Swaps in a minibinder against a YdhG-like protein

The target is a YdhG-like domain-containing protein from a Bacteroidia bacterium.

Target sequence: MNEKITDYIKNAPPGHREILEVLRGLILETVEGVVEEYKWRRPVFVKGSEFAYLRDASKHVALGFYKGHLLEDQKGLLEGEGIEMRHIKFHKLEDIDREQLKKWIAAASLG

Starting binder: GKEEDDALFERALALGQQLAAEGKYSFEERQSKVLAFVKRQAPESSQSEQNARTDLVQEIVSDRLAD

Co-folded model of the target and the binder:
Amino acid sequence: MNEKITDYIKNAPPGHREILEVLRGLILETVEGVVEEYKWRRPVFVKGSEFAYLRDASKHVALGFYKGHLLEDQKGLLEGEGIEMRHIKFHKLEDIDREQLKKWIAAASLG
Amino acid sequence: GKEEDDALFERALALGQQLAAEGKYSFEERQSKVLAFVKRQAPESSQSEQNARTDLVQEIVSDRLAD
Repeated sequence: MNEKITDYIKNAPPGHREILEVLRGLILETVEGVVEEYKWRRPVFVKGSEFAYLRDASKHVALGFYKGHLLEDQKGLLEGEGIEMRHIKFHKLEDIDREQLKKWIAAASLG
Repeated sequence: GKEEDDALFERALALGQQLAAEGKYSFEERQSKVLAFVKRQAPESSQSEQNARTDLVQEIVSDRLAD
């Protein structure tokens, strides 16, 4: 467990902290051999290359995917105007769909 | 490296905040100006790395400015 990421989550506001903890756990649980890094003032997750990040924004938590443009998103949940990067926002724990996120995290980790 | 990325992030954020405070630019104009700044500051790197840096700055600026 990366201490800088643990501190990042610990210092998040109530509500955001719990969401960040669930998302971090889901990534670590889903991707075997994932490496946690702290860069760009945020948690970044690496399997060969960077594939995901967490962001504690002012009014939500974001889970981002470096190559999010390649993910299947039939419900239109992914946001972002980036060349490749997309993200999904969470305002409360109930916004977390573990089954959907596991699929995206696994797919993103493969490149 | 990581330290260079952190420094670029801080400068891009500061520029975005300055442009917002001036009150002369649309949201899209501020994004464009911050992205142009980032592109000028980033050393040559792979296209994938350049795309990621551009996307990261857009996400950060959009997230903070769209609050």

All structures and binding outcomes here are computed predictions, and none comes from an assay.

Q: The binder's Asp5 rests on target Trp40, while its Asp63 grazes target Ala57 and His60 and its Arg64 grazes target Arg55. What does D5Q+D63R+R64F do?

A: Predicted affinity decreases, and the starting design stays. The candidate cannot be placed reliably on the target, so its contacts offer no explanation.

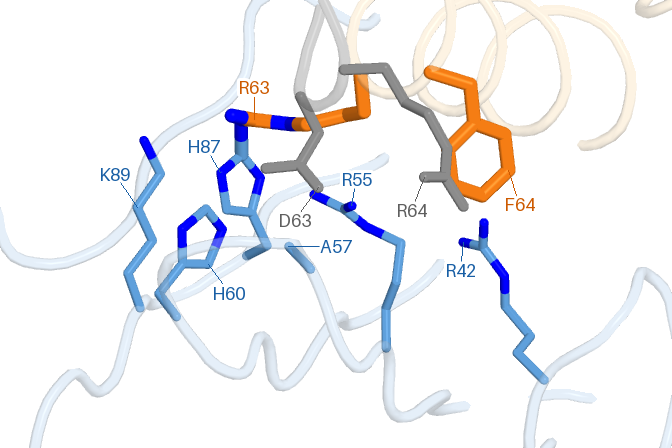
D63R and R64F near target Arg55, Ala57 and His60, with old side chains gray, new ones orange and target residues blue. Each close-up shows one of several predicted models, with close polar atoms joined by dashes; only those that persist from model to model count as bonds in the text.

Q: What if D5A alone shortens the side chain lying on target Trp40?

A: Predicted affinity hardly changes, and the swap is dropped. Ala5 still touches Trp40, suggesting that this contact needs no acid.

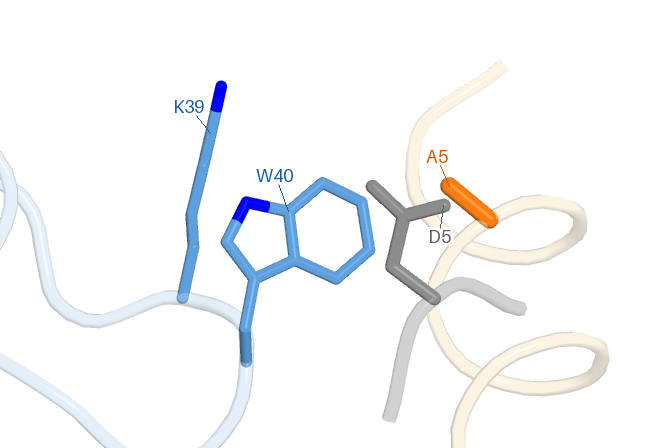
D5A beside target Lys39 and Trp40.

Q: Binder Asp55 lies against target Gly82, Ile83 and Met85 and hydrogen-bonds to the target backbone at Ile83, Glu84 and Met85. Binder Asp63 and Arg64 make only glancing contacts. How does D55G+D63R+R64V fare?

A: Predicted affinity decreases, with no trustworthy binding arrangement, so the start stands. Glycine cannot supply Asp55's side-chain hydrogen bonds, a plausible cost, but the other swaps may contribute.

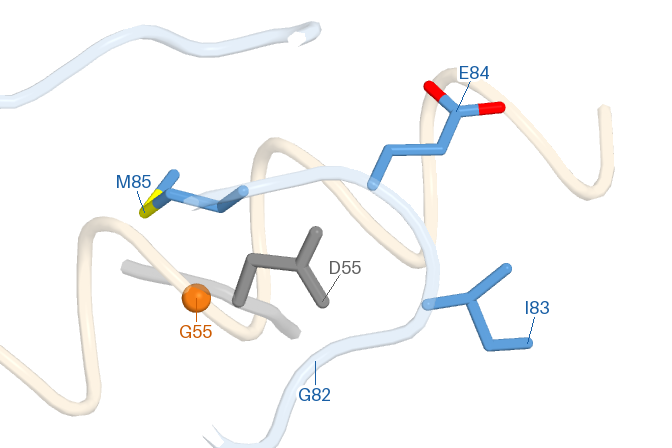
D55G beside the target loop from Gly82 to Met85.

Q: Binder Leu56 sits against target Trp40 and Met85. What follows from L56S?

A: There is little change in predicted affinity, and Leu56 stays. Ser56 keeps Trp40, loses Met85 and hydrogen-bonds to target Arg42, which may offset the lost nonpolar contact.

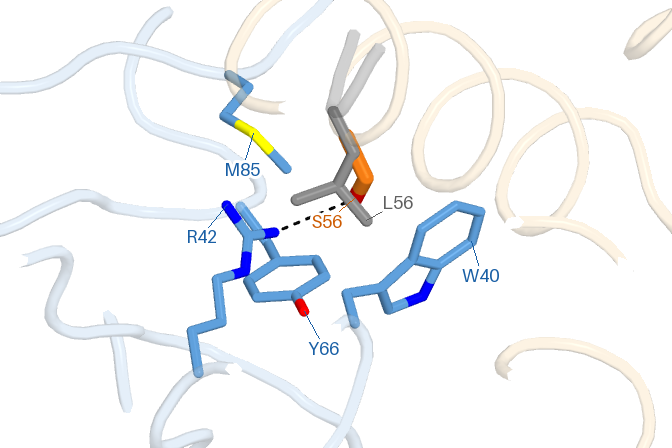
L56S among target Trp40, Arg42, Tyr66 and Met85.

Q: Binder Leu8 brushes target Trp40, and binder Phe9 leans on target Trp40 and Arg41. What about L8D+F9L?

A: Predicted affinity holds steady, and neither swap is kept. Asp8 remains peripheral and Leu9 touches both of phenylalanine's partners, so a ring seems dispensable here.

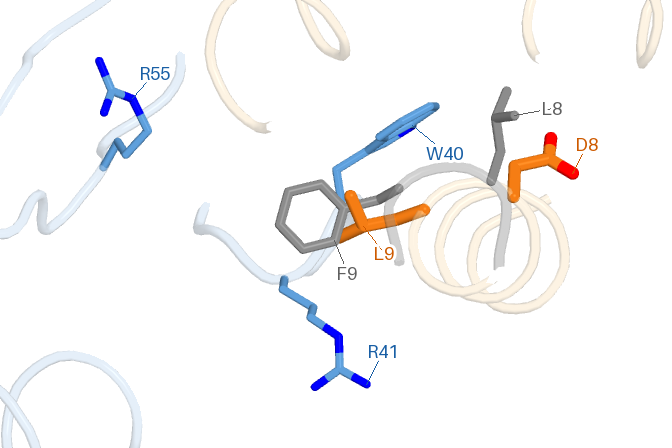
L8D and F9L near target Trp40 and Arg41.

Q: D5E lengthens the binder acid that touches target Trp40. What happens?

A: The swap leaves predicted affinity about level and is set aside. Glu5 adds a hydrogen bond to Trp40, but as with alanine, the identity of this side chain appears to matter little.

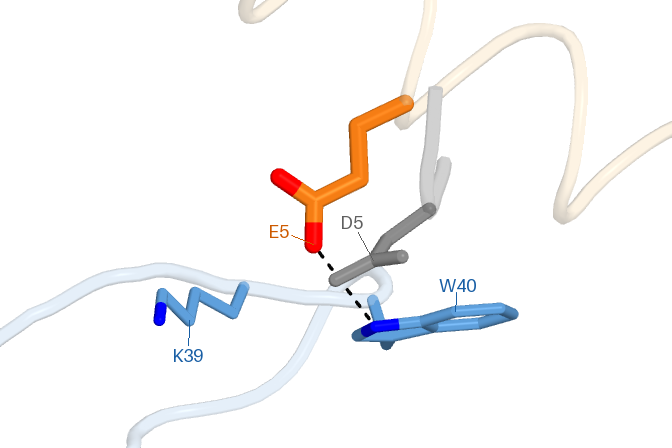
D5E next to target Lys39 and Trp40.

Q: F9E puts an acid in place of the binder ring against target Trp40 and Arg41. What is the result?

A: Predicted affinity increases greatly, making this the best design so far. Glu9 still touches Trp40, hydrogen-bonds to its backbone and forms a salt bridge with Arg41. The binder shifts, its Asp5 pairing with target Lys39 and its Glu10 leaving Arg41. An acid plausibly suits this basic loop, though the repositioning may matter as much.

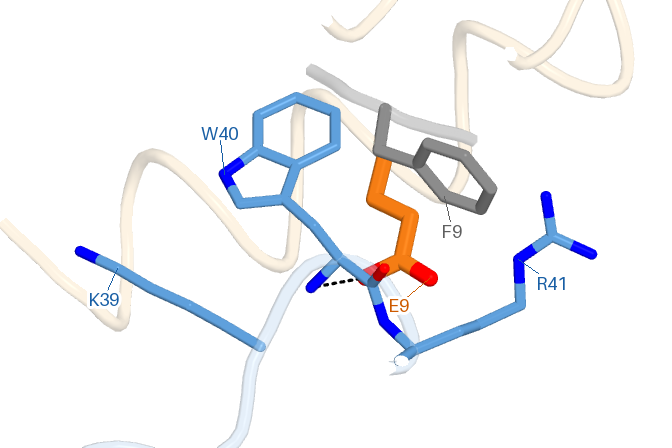
F9E with target Lys39, Trp40 and Arg41, the old binder laid onto the new pose.

Q: With Glu9 in place, binder Lys2 hydrogen-bonds to the backbone of target Tyr38, binder Phe27 touches target Glu81, and binder Ile60 touches target Trp40. What does K2S+F27L+I60R do?

A: Predicted affinity decreases sharply, so all three are discarded. Ser2 has no lasting contact, Leu27 keeps Glu81, and Arg60 touches Trp40 but sits near target Arg41 and Arg42. Repulsion among the arginines is a likely contributor, though it is not tested alone.

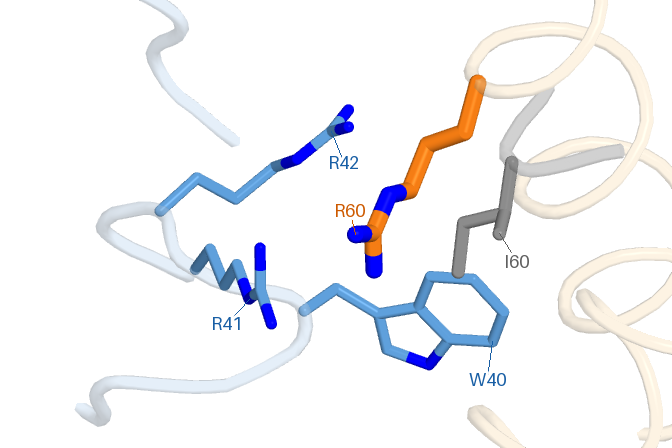
I60R near target Trp40, Arg41 and Arg42.

Q: Binder Leu56 now reaches target Trp40, Tyr66 and Met85. How does L56V compare?

A: A large decrease in predicted affinity rules it out. Val56 keeps only Trp40, and the binder moves. Serine was tolerated in the starting design, so size alone is not the explanation; valine may give up leucine's reach without offering a compensating hydrogen bond.

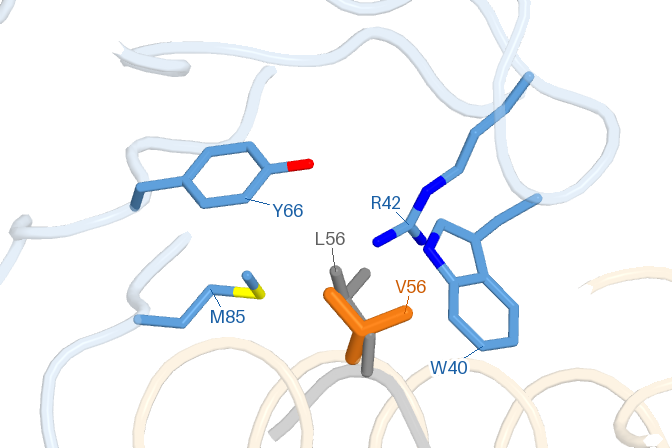
L56V among target Trp40, Arg42, Tyr66 and Met85.

Q: What about I60V, which trims another binder side chain on target Trp40?

A: Predicted affinity is essentially unchanged, and Ile60 stays. Val60 only skims target Arg42, but binder Leu13 and Arg53 now meet Trp40, perhaps making up the difference.

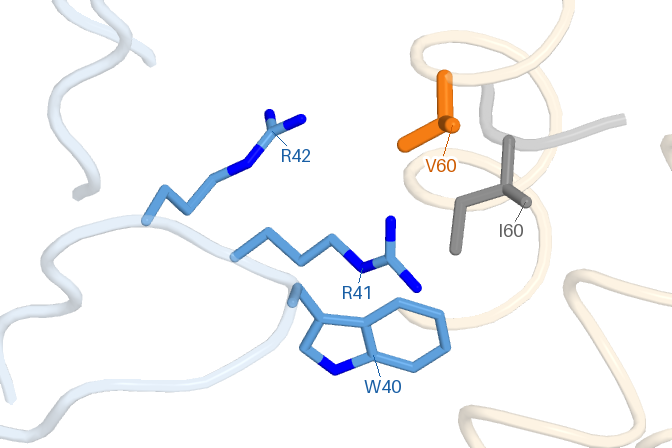
I60V beside target Trp40, Arg41 and Arg42.

Q: Binder Asp6 grazes target Lys39, and binder Leu56 contacts target Trp40, Tyr66 and Met85. What comes of D6E+L56W?

A: Predicted affinity increases, and both swaps join Glu9 in the best design so far. Trp56 keeps leucine's partners, adds target Arg42 and Tyr53, and hydrogen-bonds to Tyr66. Its broad ring probably fills this largely aromatic patch better. Glu6 makes no stable contact, which points toward tryptophan without isolating its effect.

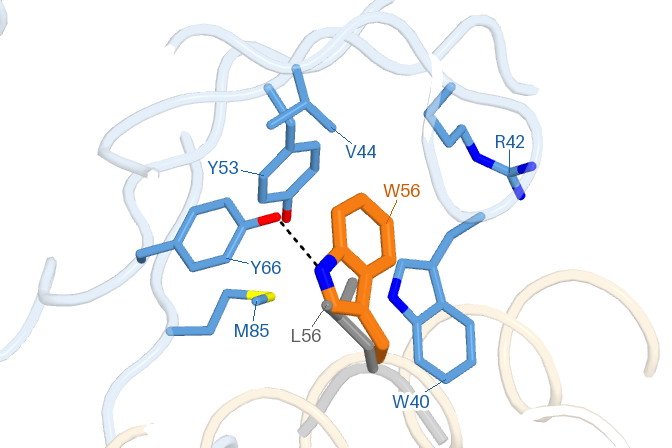
L56W amid target Trp40, Arg42, Tyr53, Tyr66 and Met85.

Q: Binder Glu9 now rests on target Trp40, while binder Trp56 spans the patch from target Trp40 to Met85. What does E9F+W56A do?

A: Predicted affinity decreases steeply, and the pair is dropped. Phe9 touches target Trp40 and Arg41, while Ala56 retains only Trp40. Emptying the patch is the likelier cause, although both positions change.

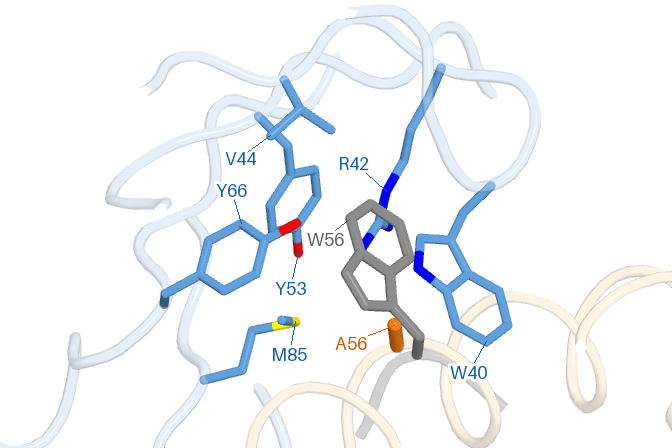
W56A amid target Trp40, Arg42, Tyr53, Tyr66 and Met85.

Q: Binder Ser48 just reaches target Lys67 and Glu84, and binder Arg53 lies on target Trp40. How does S48H+R53M fare?

A: Predicted affinity stays about where it was, so the candidate is not adopted. His48 settles against target Tyr66 and Lys67 and hydrogen-bonds to Glu84. Met53 scarcely meets Trp40 and binder Trp56 loses Tyr66, so gains and losses may cancel.

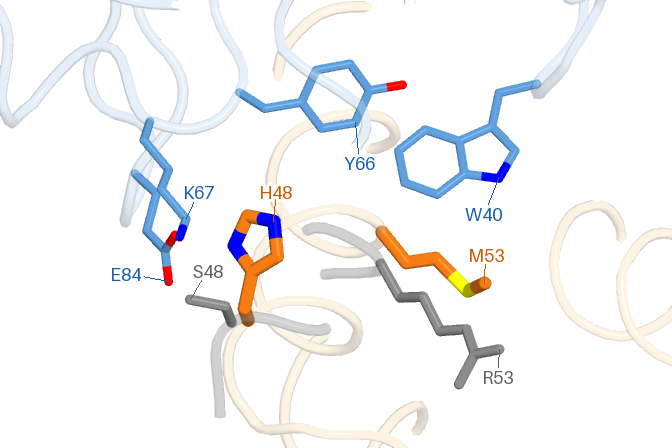
S48H and R53M with target Trp40, Tyr66, Lys67 and Glu84.

Q: E9F+S48H+R53M repeats those swaps and also replaces binder Glu9, which touches target Trp40. What happens?

A: Predicted affinity increases, and the best design so far takes all three alongside Glu6 and Trp56. His48 makes the same contacts as before, Met53 lies against Trp40, and Phe9 covers target Trp40 and Arg41. Binder Asp5 regains target Lys39 and Trp40.

Only Phe9 separates this candidate from the previous one, so it helps here, although removing it helped earlier. The preferred residue apparently depends on how the rest of the binder sits around Trp40.

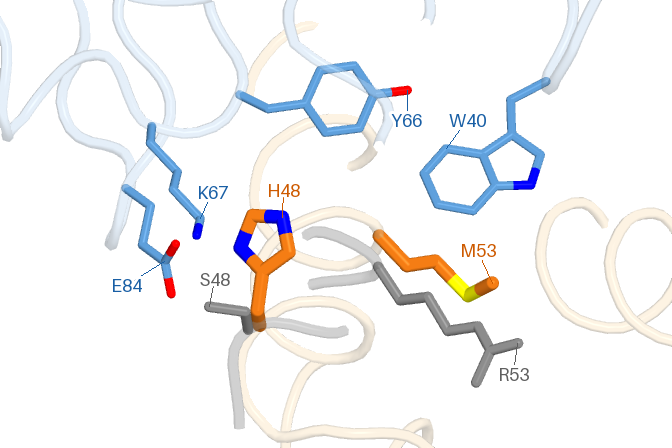
S48H and R53M near target Trp40, Tyr66, Lys67 and Glu84.

Q: Binder Glu10 pairs with target Arg41, binder Asn51 touches target Ile83 and hydrogen-bonds to target Glu84, and binder Trp56 fills its patch. What follows from E10Y+N51R+W56D?

A: The decrease in predicted affinity is large, and nothing is kept. Tyr10 touches Arg41 without a charge pair, while Arg51 forms a salt bridge with Glu84 and Asp56 forms one with target Arg42. These bridges probably cannot repay the loss of tryptophan's broad contact, though the swaps are not separated.

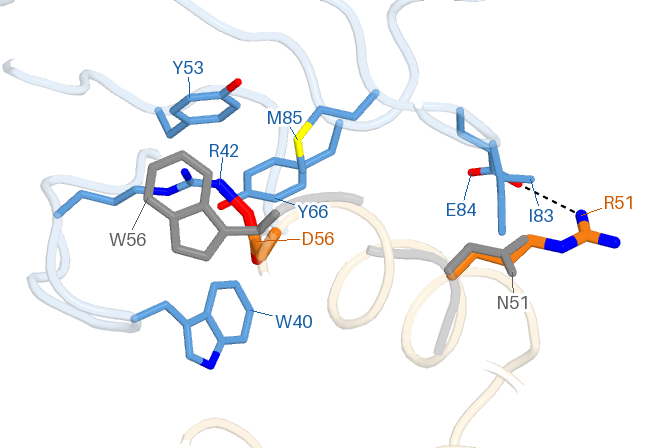
W56D and N51R with target Trp40, Arg42, Tyr53, Ile83, Glu84 and Met85.

Q: Binder Asn51 hydrogen-bonds to target Glu84, and binder Asp55 to the target backbone from Ile83 to Met85. What does N51K+D55S do?

A: Predicted affinity decreases greatly, leaving the best design so far in place. Lys51 only brushes Glu84, Ser55 merely touches Met85, and the binder shifts. With those hydrogen bonds gone, the pair seems to have been an anchor on this loop.

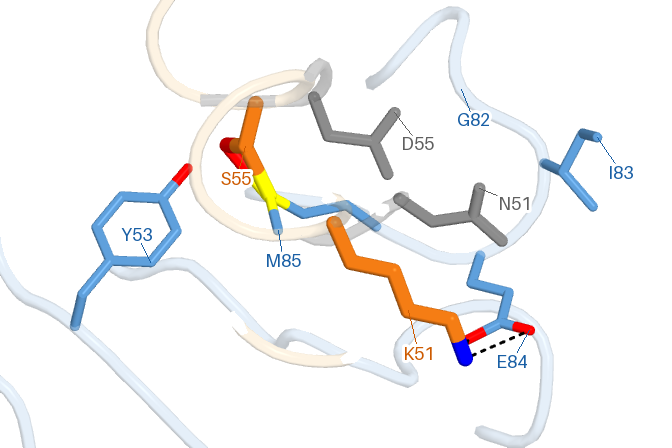
N51K and D55S beside target Gly82, Ile83, Glu84 and Met85.

Q: Binder Phe27 lies against target Glu81. What about F27R?

A: Predicted affinity barely moves, and Phe27 stays. Arg27 adds a salt bridge to Glu81 and a hydrogen bond to its backbone. Competition from water may make such bonds worth little here.

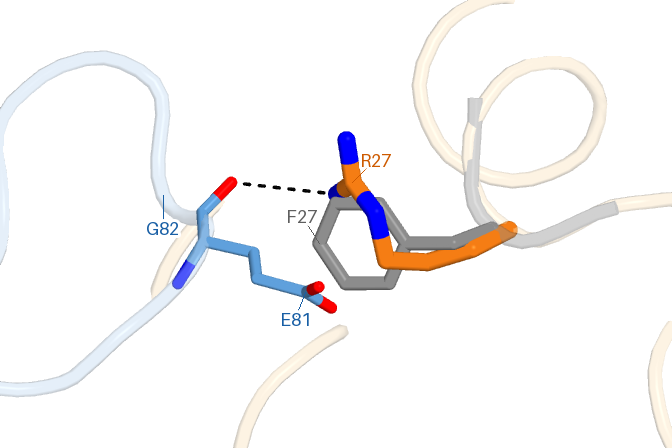
F27R next to target Glu81 and Gly82.

Q: Binder His48 touches target Tyr66 and Lys67 and bonds to target Glu84. Binder Glu59 touches target His87 and bonds to target Tyr53, while binder Ile60 skims target Arg55. How does H48F+E59D+I60M fare?

A: Predicted affinity decreases, and the swaps are dropped. Phe48 keeps Tyr66 and Lys67 but cannot hydrogen-bond to Glu84. The shorter Asp59 trades Tyr53 and His87 for salt bridges with target Arg42 and Arg55, and Met60 meets target Arg41. Either lost hydrogen bond could contribute.

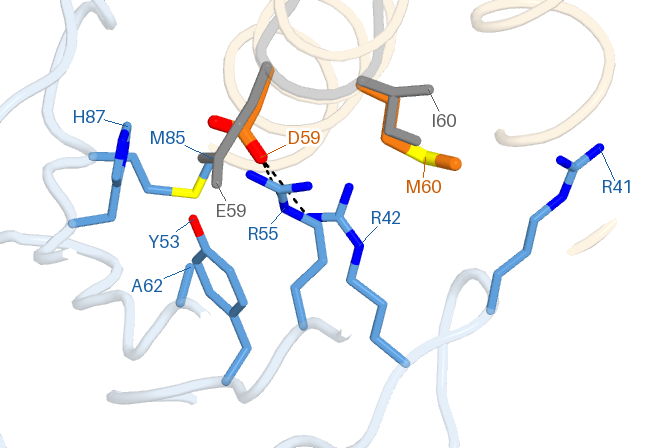
E59D and I60M among target Arg41, Arg42, Tyr53, Arg55 and His87.

The best design overall differs from the start by D6E+S48H+R53M+L56W, with Phe9 restored. Its predicted affinity is far higher, and its interface is modelled with confidence.

Final binder: GKEEDEALFERALALGQQLAAEGKYSFEERQSKVLAFVKRQAPESSQHEQNAMTDWVQEIVSDRLAD

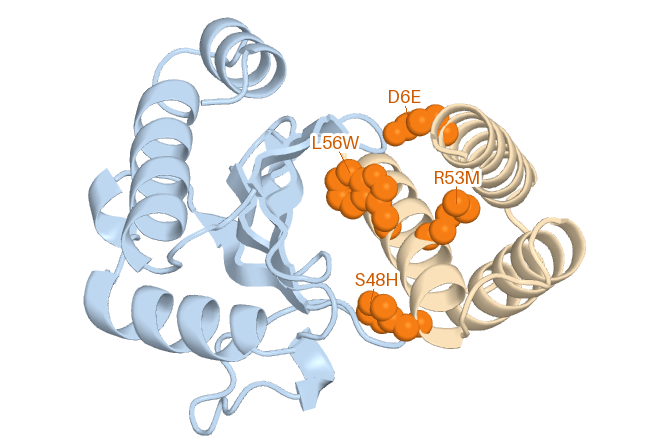
The final complex, with the target pale blue, the binder pale orange and side chains that differ from the start as orange spheres.

The predictions favor a large aromatic side chain at binder position 56, reaching target Trp40, Arg42, Tyr53 and Met85. They also favor short polar anchors on the target's Gly82 to Met85 loop: Asp55 for its backbone and Asn51 for Glu84. Binder His48 and Glu59 add hydrogen bonds to target Glu84 and Tyr53, though neither is tested alone.

Around target Trp40, the favored arrangement combines nonpolar cover from binder Phe9 and Met53 with binder acids, Asp5 and Glu10, facing target Lys39 and Arg41. Position 9 can suit either a ring or an acid depending on its surroundings, and positions 5 and 27 appear tolerant.

The predictions argue against shrinking Trp56 or Asp55 and against placing a positive charge at binder position 60 beside the target's arginines. Nor do they reward salt bridges gained at the expense of close packing or anchoring hydrogen bonds.